The target was a bacterial protein of the nuclear transport factor 2 family, or possibly one domain of it. The site combined a helical face, strands and the loops beside them, mixing charged side chains with hydrophobic patches.

Target sequence: MMTEGEKLIIELFEKIKKQQWDDIDKFIHPAFQSVHQDGSRNKEEEITTLKGLHMGEYYLSDFKMTQEQSLMVVTYTVRAQELIDGKHTLTKPSQRLSVFVKSRGRWRWLAHANFIPIEEVK

The binder was a nanobody, which began as: EVQLVESGGGLVQPGGSLRLSCAASGYTDRILSTGWYRQAPGKGREFVAAINQFGKIRYADSVKGRFTISRDNSKNTVYLQMNSLRAEDTAVYYCAALLYGPDEYLYWGQGTQVTVSS

The predicted pose of the binder on its target:
């Protein structure tokens, strides 16, 4: 049986895949912040990068969630298909952390950390 | 695929200056961040500087105040102005680009040698 945290993450990825930007805007908290390899992002910056994303199918695993009152922390692993030079390539697994906050009956994406393996590419 | 071509390396005296260039081609509209790493003989590759699509700049502490990164979007080119060069700046300098994607990729150039020698 899917947990509420799993449902929230699947909802997020479906909105991204289907490019539902009005829905994504409502899903993201105004004070959103995230950390990526190139630095931190606010809400507007995160949406900008999501719009540039050309994600295909995705595969989620290793869900762990902790809920404390109106806060939910979800960690998980994702692999996704990307269109690179006209070819679909499945990414390596990467670990993610997301924080959601519930206000007036609605969960909103509050924070995110995107971790990727360090690799030497020549 | 993104191709990165570095230029501007060379031999320079201590206290001198060099300007490195990194020209990007191919898949350039997906570049999130471009920056520089360096590798001295017998050492690991270390971060030097980066600039992202929003104009946010990061420097390694060892180069702060001496190096300046900048970008010309019309040429898909990132520059590293290196002033007050020291012997310890001697290294191969690699351009690196971080691309959009669910699993953000880091692409590397072939490197350009910088040698600071009296």
């Amino acid at each position: 049986m899917m947990t509420e945290g799993e449902k929230l993450i699947i909802e997020l990825f479906e909105k991204i895949k289907k490019q539902q930007w009005d829905d994504i805007d409502k899903f993201i908290h105004p004070a959103f912040q995230s950390v990526h390899q190139d630095g931190s992002r606010n809400k507007e910056e995160e949406i900008t990068t999501l719009k540039g994303l050309h994600m295909g199918e995705y595969y989620l695993s290793d869900f762990k969630m902790t809920q404390e009152q109106s806060l939910m922390v979800v960690t998980y692993t994702v692999r996704a298909q990307e269109l690179i030079d006209g070819k679909h390539t499945l990414t390596k697994p990467s670990q993610r952390l997301s924080v959601f906050v519930k206000s007036r009956g609605r969960w909103r994406w509050l924070a995110h950390a995107n971790f990727i393996p360090i690799e030497e590419v020549k | 695929e993104v191709q990165l071509v570095e230029s501007g390396g060379g031999l320079v005296q201590p206290g001198g200056s060099l300007r490195l260039s990194c020209a990007a081609s191919g898949y350039t509209d997906r570049i999130l961040s471009t920056g520089w790493y360096r590798q001295a003989p017998g050492k690991g590759r270390e971060f030097v500087a980066a600039i992202n699509q929003f104009g946010k700049i990061r420097y390694a502490d060892s180069v702060k105040g001496r190096f300046t990164i900048s970008r010309d979007n019309s040429k898909n080119t990132v520059y590293l102005q290196m002033n007050s060069l020291r012997a310890e700046d001697t290294a191969v300098y690699y351009c690196a680009a971080l691309l959009y994607g669910p699993d953000e990729y880091l692409y590397w150039g072939q490197g350009t040698q910088v040698t600071v020698s009296s």

Residues are numbered sequentially along each chain, not by an antibody scheme. Every structure we will discuss was predicted, and every effect on binding was computed from those models rather than measured. Each variant was compared with the baseline, the best design up to that point.

## Variant 1: position 103

We began in CDR3 with p.Asp103Glu, which left predicted affinity about the same. Aspartate had rested against target Thr91 and hydrogen-bonded to Ser94 and the Lys92 backbone. The longer glutamate held no steady contact, and the binder's Tyr27 and Arg30 lost interactions too. The contacts did not explain why this cost so little. We kept the starting design.

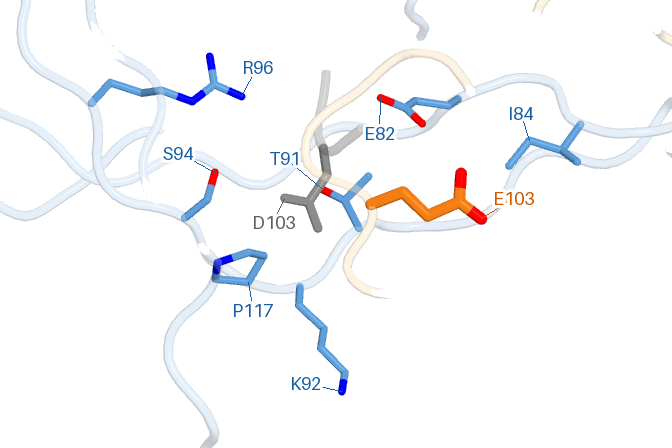
Binder p.Asp103Glu near target Thr91, Lys92 and Ser94, with the old side chain gray, the new one orange and target residues blue. These views use one predicted model apiece and draw its polar contacts as dashes; the discussion ignores those that don't recur across predictions.

## Variant 2: positions 33 and 100

With p.Ser33Arg in CDR1 and p.Tyr100His in CDR3, the nanobody was predicted to bind more weakly. Serine had grazed target Asp38, and tyrosine had lain against Thr49. The new complex could not be placed reliably, so neither mutation could be singled out, and both were dropped.

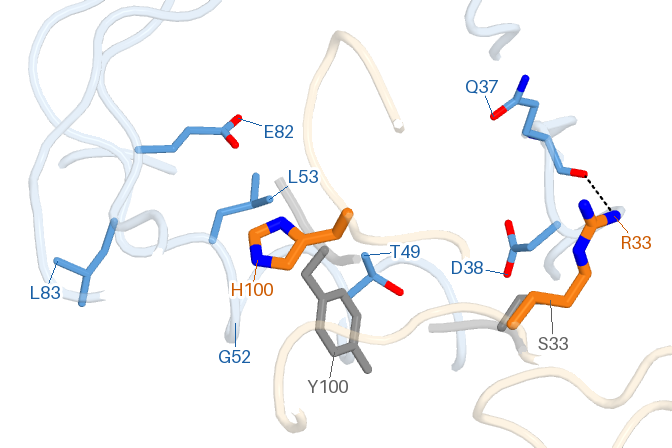
Binder p.Ser33Arg and p.Tyr100His, with target Asp38, Thr49 and Leu53.

## Variant 3: positions 27 and 100

Combining p.Tyr27Ala in CDR1 with p.Tyr100Leu increased predicted affinity. Alanine gave up the tyrosine's contacts with target Ile84 and the Asp85 backbone. Leucine, meanwhile, settled against target Gly52 and Leu53, where its predecessor had touched Thr49. A branched aliphatic side chain plausibly suited that nonpolar patch, although neither mutation was tested alone. Both entered the baseline.

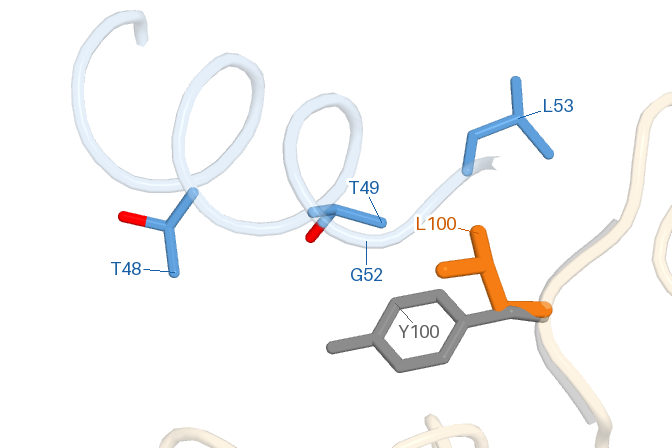
Binder p.Tyr100Leu beside target Thr49, Gly52 and Leu53.

## Variant 4: positions 54 and 105

Next came p.Phe54Tyr in CDR2 and p.Tyr105Trp in CDR3, and the modelled interaction got much weaker. Phenylalanine had lain along the target helix at Glu45 and Thr48, while binder Tyr105 had no lasting partner. No trustworthy arrangement emerged for the variant, leaving the cause open. The baseline stood.

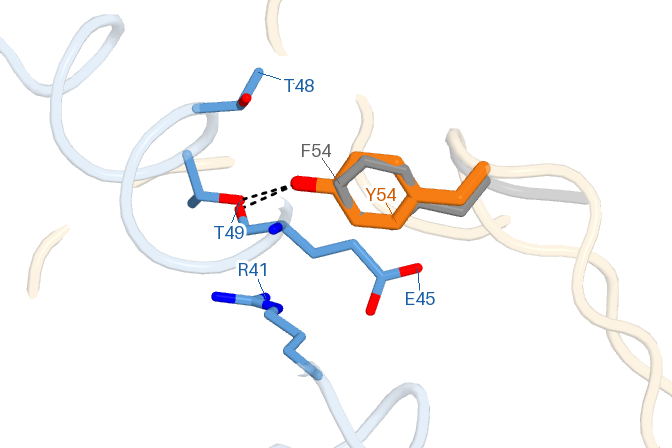
Binder p.Phe54Tyr with target Arg41, Glu45, Thr48 and Thr49.

## Variant 5: positions 98 and 101

The CDR3 pair p.Leu98Arg and p.Gly101Glu was predicted to be harmful. Leucine had covered target Gln37 and Asp38, whereas arginine retained only Gln37. Glutamate replaced a glycine that had merely brushed target Leu53 and Glu82, and pressed its negative charge against Glu82. Repulsion, poorer packing or both could have been responsible. Neither mutation was kept.

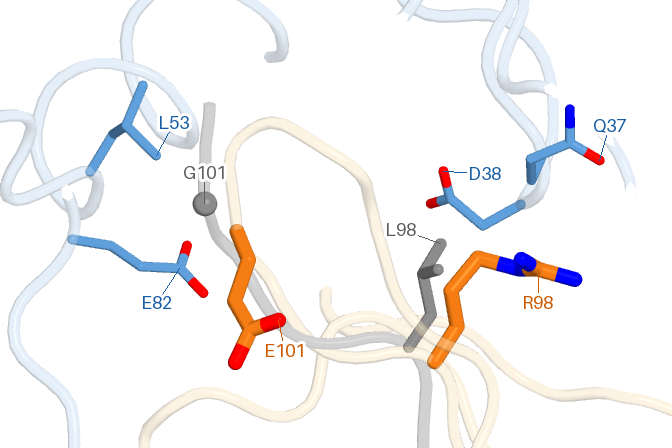
Binder p.Leu98Arg and p.Gly101Glu, with target Gln37, Asp38, Leu53 and Glu82.

## Variant 6: positions 32 and 52

Predicted affinity decreased sharply with p.Leu32Gly in CDR1 and p.Asn52Tyr in CDR2. Leucine had lightly touched target Asp38, Arg41 and Thr49, and asparagine had nestled against Asp38, hydrogen-bonding to its backbone. A bulky ring may not have fitted there, or glycine may have loosened CDR1, but the model was too uncertain to say. We set both aside.

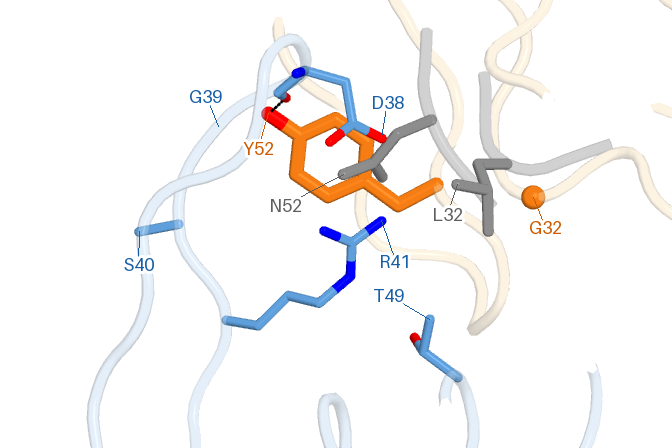
Binder p.Leu32Gly and p.Asn52Tyr around target Asp38, Arg41 and Thr49.

## Variant 7: position 103

On its own, p.Asp103Asn was predicted to bind more tightly. In this baseline, aspartate had only leaned on target Thr91. Asparagine kept that contact and added hydrogen bonds to target Arg96 and the Lys92 backbone. Unlike either acid tried here, its amide can donate as well as accept hydrogen bonds, which may have suited this polar surface. This became the baseline.

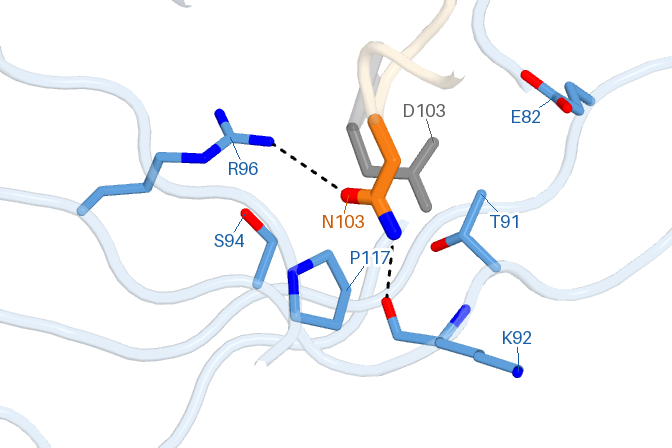
Binder p.Asp103Asn among target Thr91, Lys92, Ser94 and Arg96.

## Variant 8: positions 58 and 105

For p.Arg58Ile in CDR2 with p.Tyr105His, predicted affinity was lower. Arginine had skimmed target Gln37 and Asp38, and tyrosine had skimmed Glu82; neither replacement held a contact. Binder Asn52 also lost its hydrogen bonds to target Asp38, so the cost may have been partly indirect. The pair was discarded.

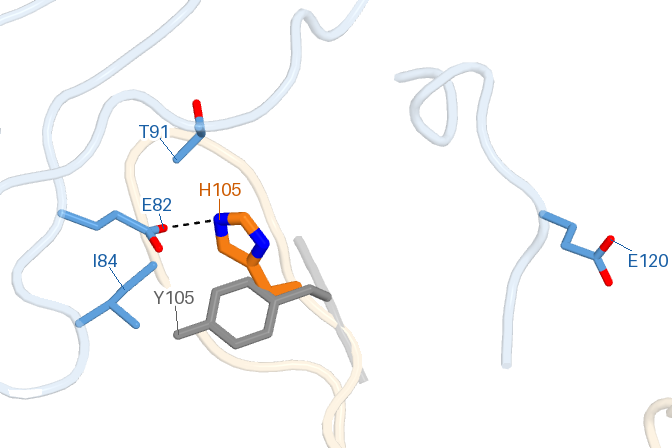
Binder p.Tyr105His near target Glu82, Ile84 and Thr91.

## Variant 9: position 102

With p.Pro102Val in CDR3, the modelled interaction got stronger. Valine lost proline's contact with target Leu53 but still sat against Met55, Ala80, Glu82 and Thr91, and kept the backbone hydrogen bond to Arg96. It also formed a backbone hydrogen bond to Glu82. Proline has no backbone NH to donate, so restoring one while keeping a compact nonpolar side chain probably explained the gain. Valine was carried forward.

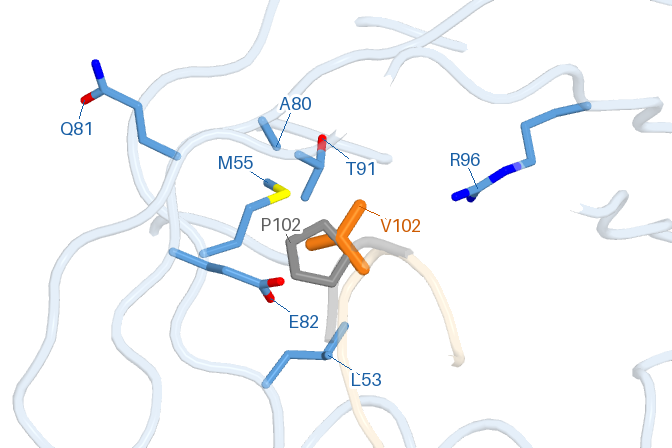
Binder p.Pro102Val with target Met55, Ala80, Glu82, Thr91 and Arg96.

## Variant 10: positions 98 and 100

Together, p.Leu98Trp and p.Leu100Trp were predicted to be very harmful. Binder Trp98 still touched target Gln37 and Asp38, but Trp100 kept only Thr49, abandoning Gly52 and Leu53. Binder Asn103 also lost its hydrogen bond to target Arg96. The large rings may have pushed CDR3 out of position. Both leucines stayed.

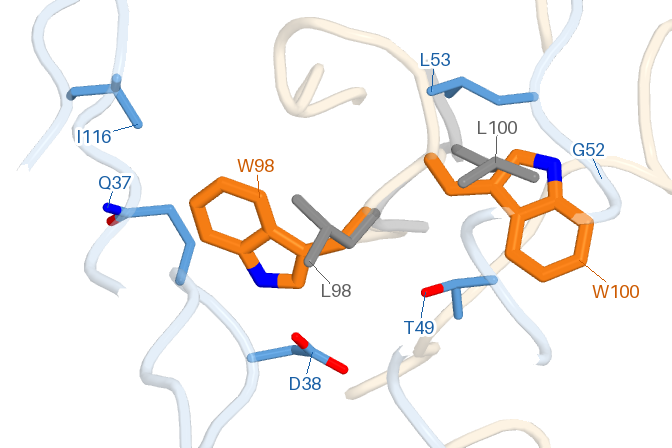
Binder p.Leu98Trp and p.Leu100Trp, with target Gln37, Asp38, Thr49, Gly52 and Leu53.

## Variant 11: positions 33 and 54

The variant carrying p.Ser33Asn and p.Phe54Tyr was predicted to bind far more weakly. Asparagine met target Asp38, as serine had. Tyrosine kept phenylalanine's contacts with target Glu45 and Thr48 and hydrogen-bonded to the Glu45 backbone, but lost Arg41 and Thr49. Both variants containing Tyr54 had now fared poorly, suggesting that its hydroxyl disturbed the ring's fit, though it was never tested alone. The baseline held.

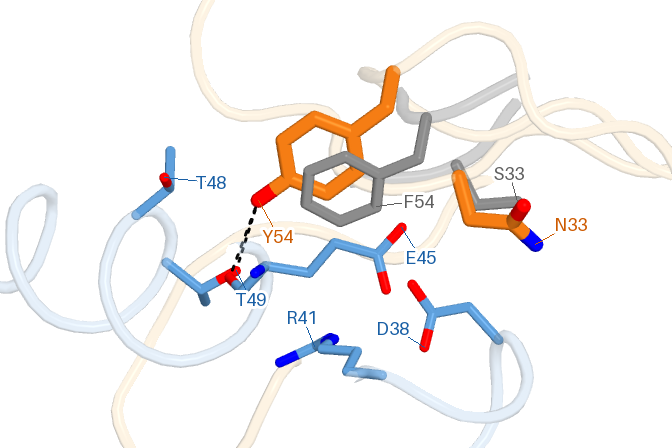
Binder p.Ser33Asn and p.Phe54Tyr, with target Asp38, Arg41, Glu45, Thr48 and Thr49.

## Variant 12: positions 30 and 98

When p.Arg30Leu in CDR1 accompanied p.Leu98Ser, predicted affinity was much lower. Arginine had reached target Ile84, which the shorter leucine did not. Serine only grazed target Asp38, where leucine had covered both it and Gln37. Either loss of packing could have mattered, and neither mutation was retained.

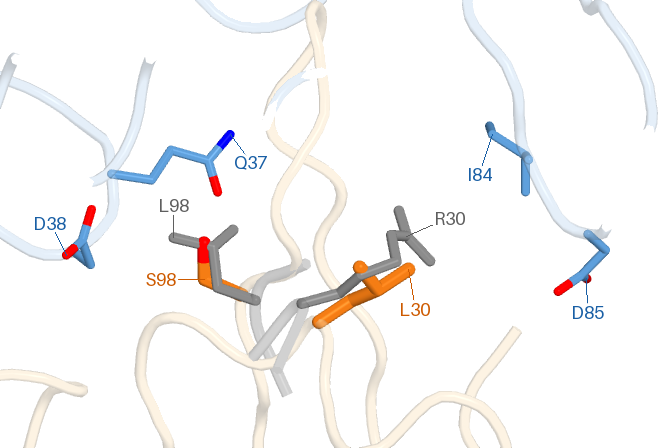
Binder p.Arg30Leu and p.Leu98Ser, with target Gln37, Asp38 and Ile84.

## Variant 13: positions 100 and 102

Pairing p.Leu100Arg with the reversion p.Val102Pro weakened the modelled interaction. Arginine preserved leucine's contacts with target Gly52 and Leu53, and hydrogen-bonded to the Thr49 backbone. Proline regained target Leu53 but gave up Thr91 and the backbone hydrogen bond to Glu82. That agreed with the earlier result for valine and left arginine's own effect unclear. We kept the baseline.

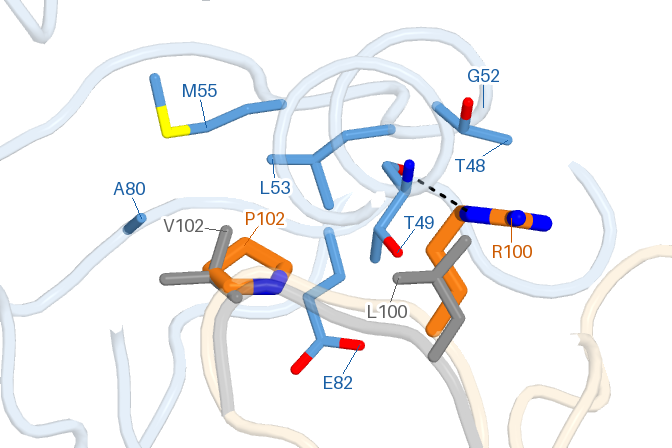
Binder p.Leu100Arg and p.Val102Pro, with target Thr49, Leu53, Met55 and Glu82.

## Variant 14: positions 56 and 105

The combination of p.Lys56Arg in CDR2 and p.Tyr105Trp was predicted to be harmless, but no more than that. Lysine had hovered by target Gly39 and Ser40; arginine hydrogen-bonded to the Ser40 backbone and formed a salt bridge with Glu45. Tryptophan exchanged tyrosine's contact with target Pro117 for Ile84. Exposed polar bonds often gain little because they compete with water, which may have applied here. Neither mutation was adopted, but tolerance of Trp105 cast further suspicion on Tyr54 in variant 4.

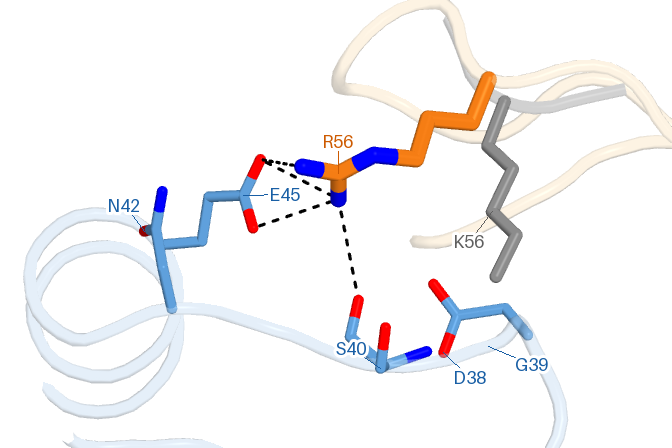
Binder p.Lys56Arg near target Gly39, Ser40 and Glu45.

## Variant 15: position 106

Predicted affinity hardly moved with p.Leu106Tyr in CDR3. Leucine had no regular partner, while tyrosine reached target Gln37. Binder Asn52 and Asn103, however, lost packing against target Asp38 and Pro117 respectively, perhaps offsetting the gain. The baseline was unchanged.

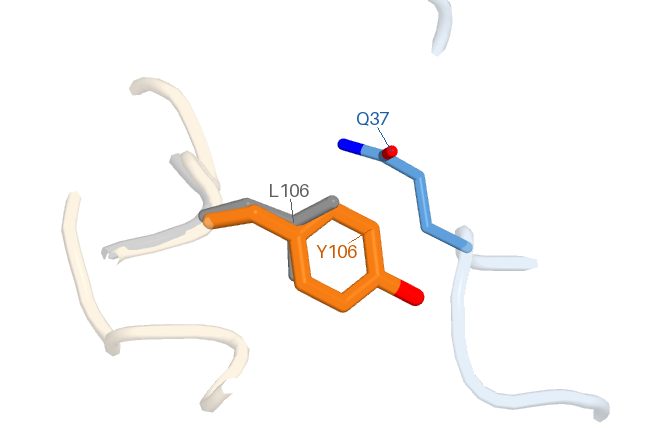
Binder p.Leu106Tyr beside target Gln37.

## Variant 16: positions 53 and 106

Combining p.Gln53Ile in CDR2 with p.Leu106Tyr gave a higher predicted affinity. Tyrosine again lay against target Gln37, and isoleucine, like glutamine, only brushed Thr49. Binder Asn52 regained a hydrogen bond to target Asp38. Since tyrosine alone had been neutral, the gain seemed to need isoleucine, possibly through the shape of CDR2; its direct contacts offered no explanation. Both mutations were kept.

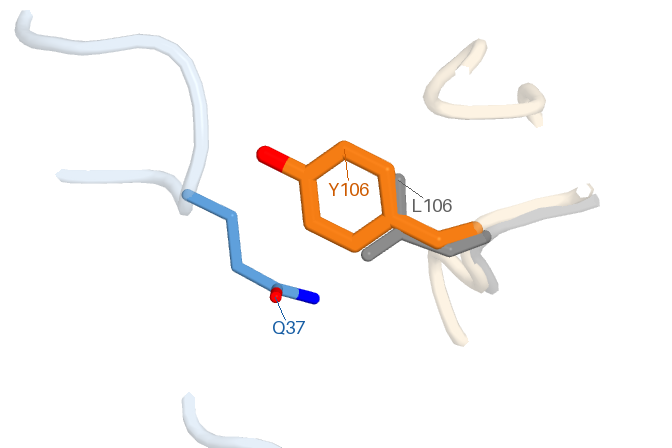
Binder p.Leu106Tyr and target Gln37, in the variant that also carried p.Gln53Ile.

## What the target wanted

That variant was the best overall, carrying p.Tyr27Ala, p.Gln53Ile, p.Tyr100Leu, p.Pro102Val, p.Asp103Asn and p.Leu106Tyr. It was predicted to bind far more tightly than the start, with a confidently modelled interface.

Final sequence: EVQLVESGGGLVQPGGSLRLSCAASGATDRILSTGWYRQAPGKGREFVAAINIFGKIRYADSVKGRFTISRDNSKNTVYLQMNSLRAEDTAVYYCAALLLGVNEYYYWGQGTQVTVSS

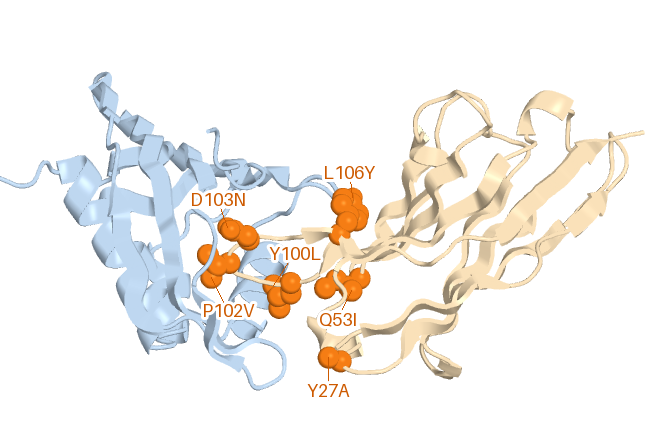
The final complex, with the target pale blue, the binder pale orange and side chains that differ from the start as orange spheres.

The predictions favored an interface carried largely by CDR3. The clearest preferences were at binder position 102, for a small hydrophobic residue with a free backbone NH beside target Met55, Ala80 and Glu82, and at 103, for a neutral amide bonding to Lys92, Ser94 and Arg96. Paired mutations also supported leucine at 98, over target Gln37 and Asp38, and at 100, over Thr49, Gly52 and Leu53. Binder Glu104, never varied, bonded to target His36 and Arg41.

Outside CDR3, the models favored keeping binder Phe54 on the target helix, Asn52 and a small Ser33 against Asp38, and a long Arg30 reaching Ile84. Isoleucine at binder position 53 looked useful, at least alongside Tyr106.

The predictions argued against proline at 102 and, less certainly because the mutations came in pairs, against tyrosine at 54, tryptophans at 98 and 100, and an acid at 101 facing target Glu82. Overall, they favored closely fitting side chains and backbone hydrogen bonds over added bulk or charge.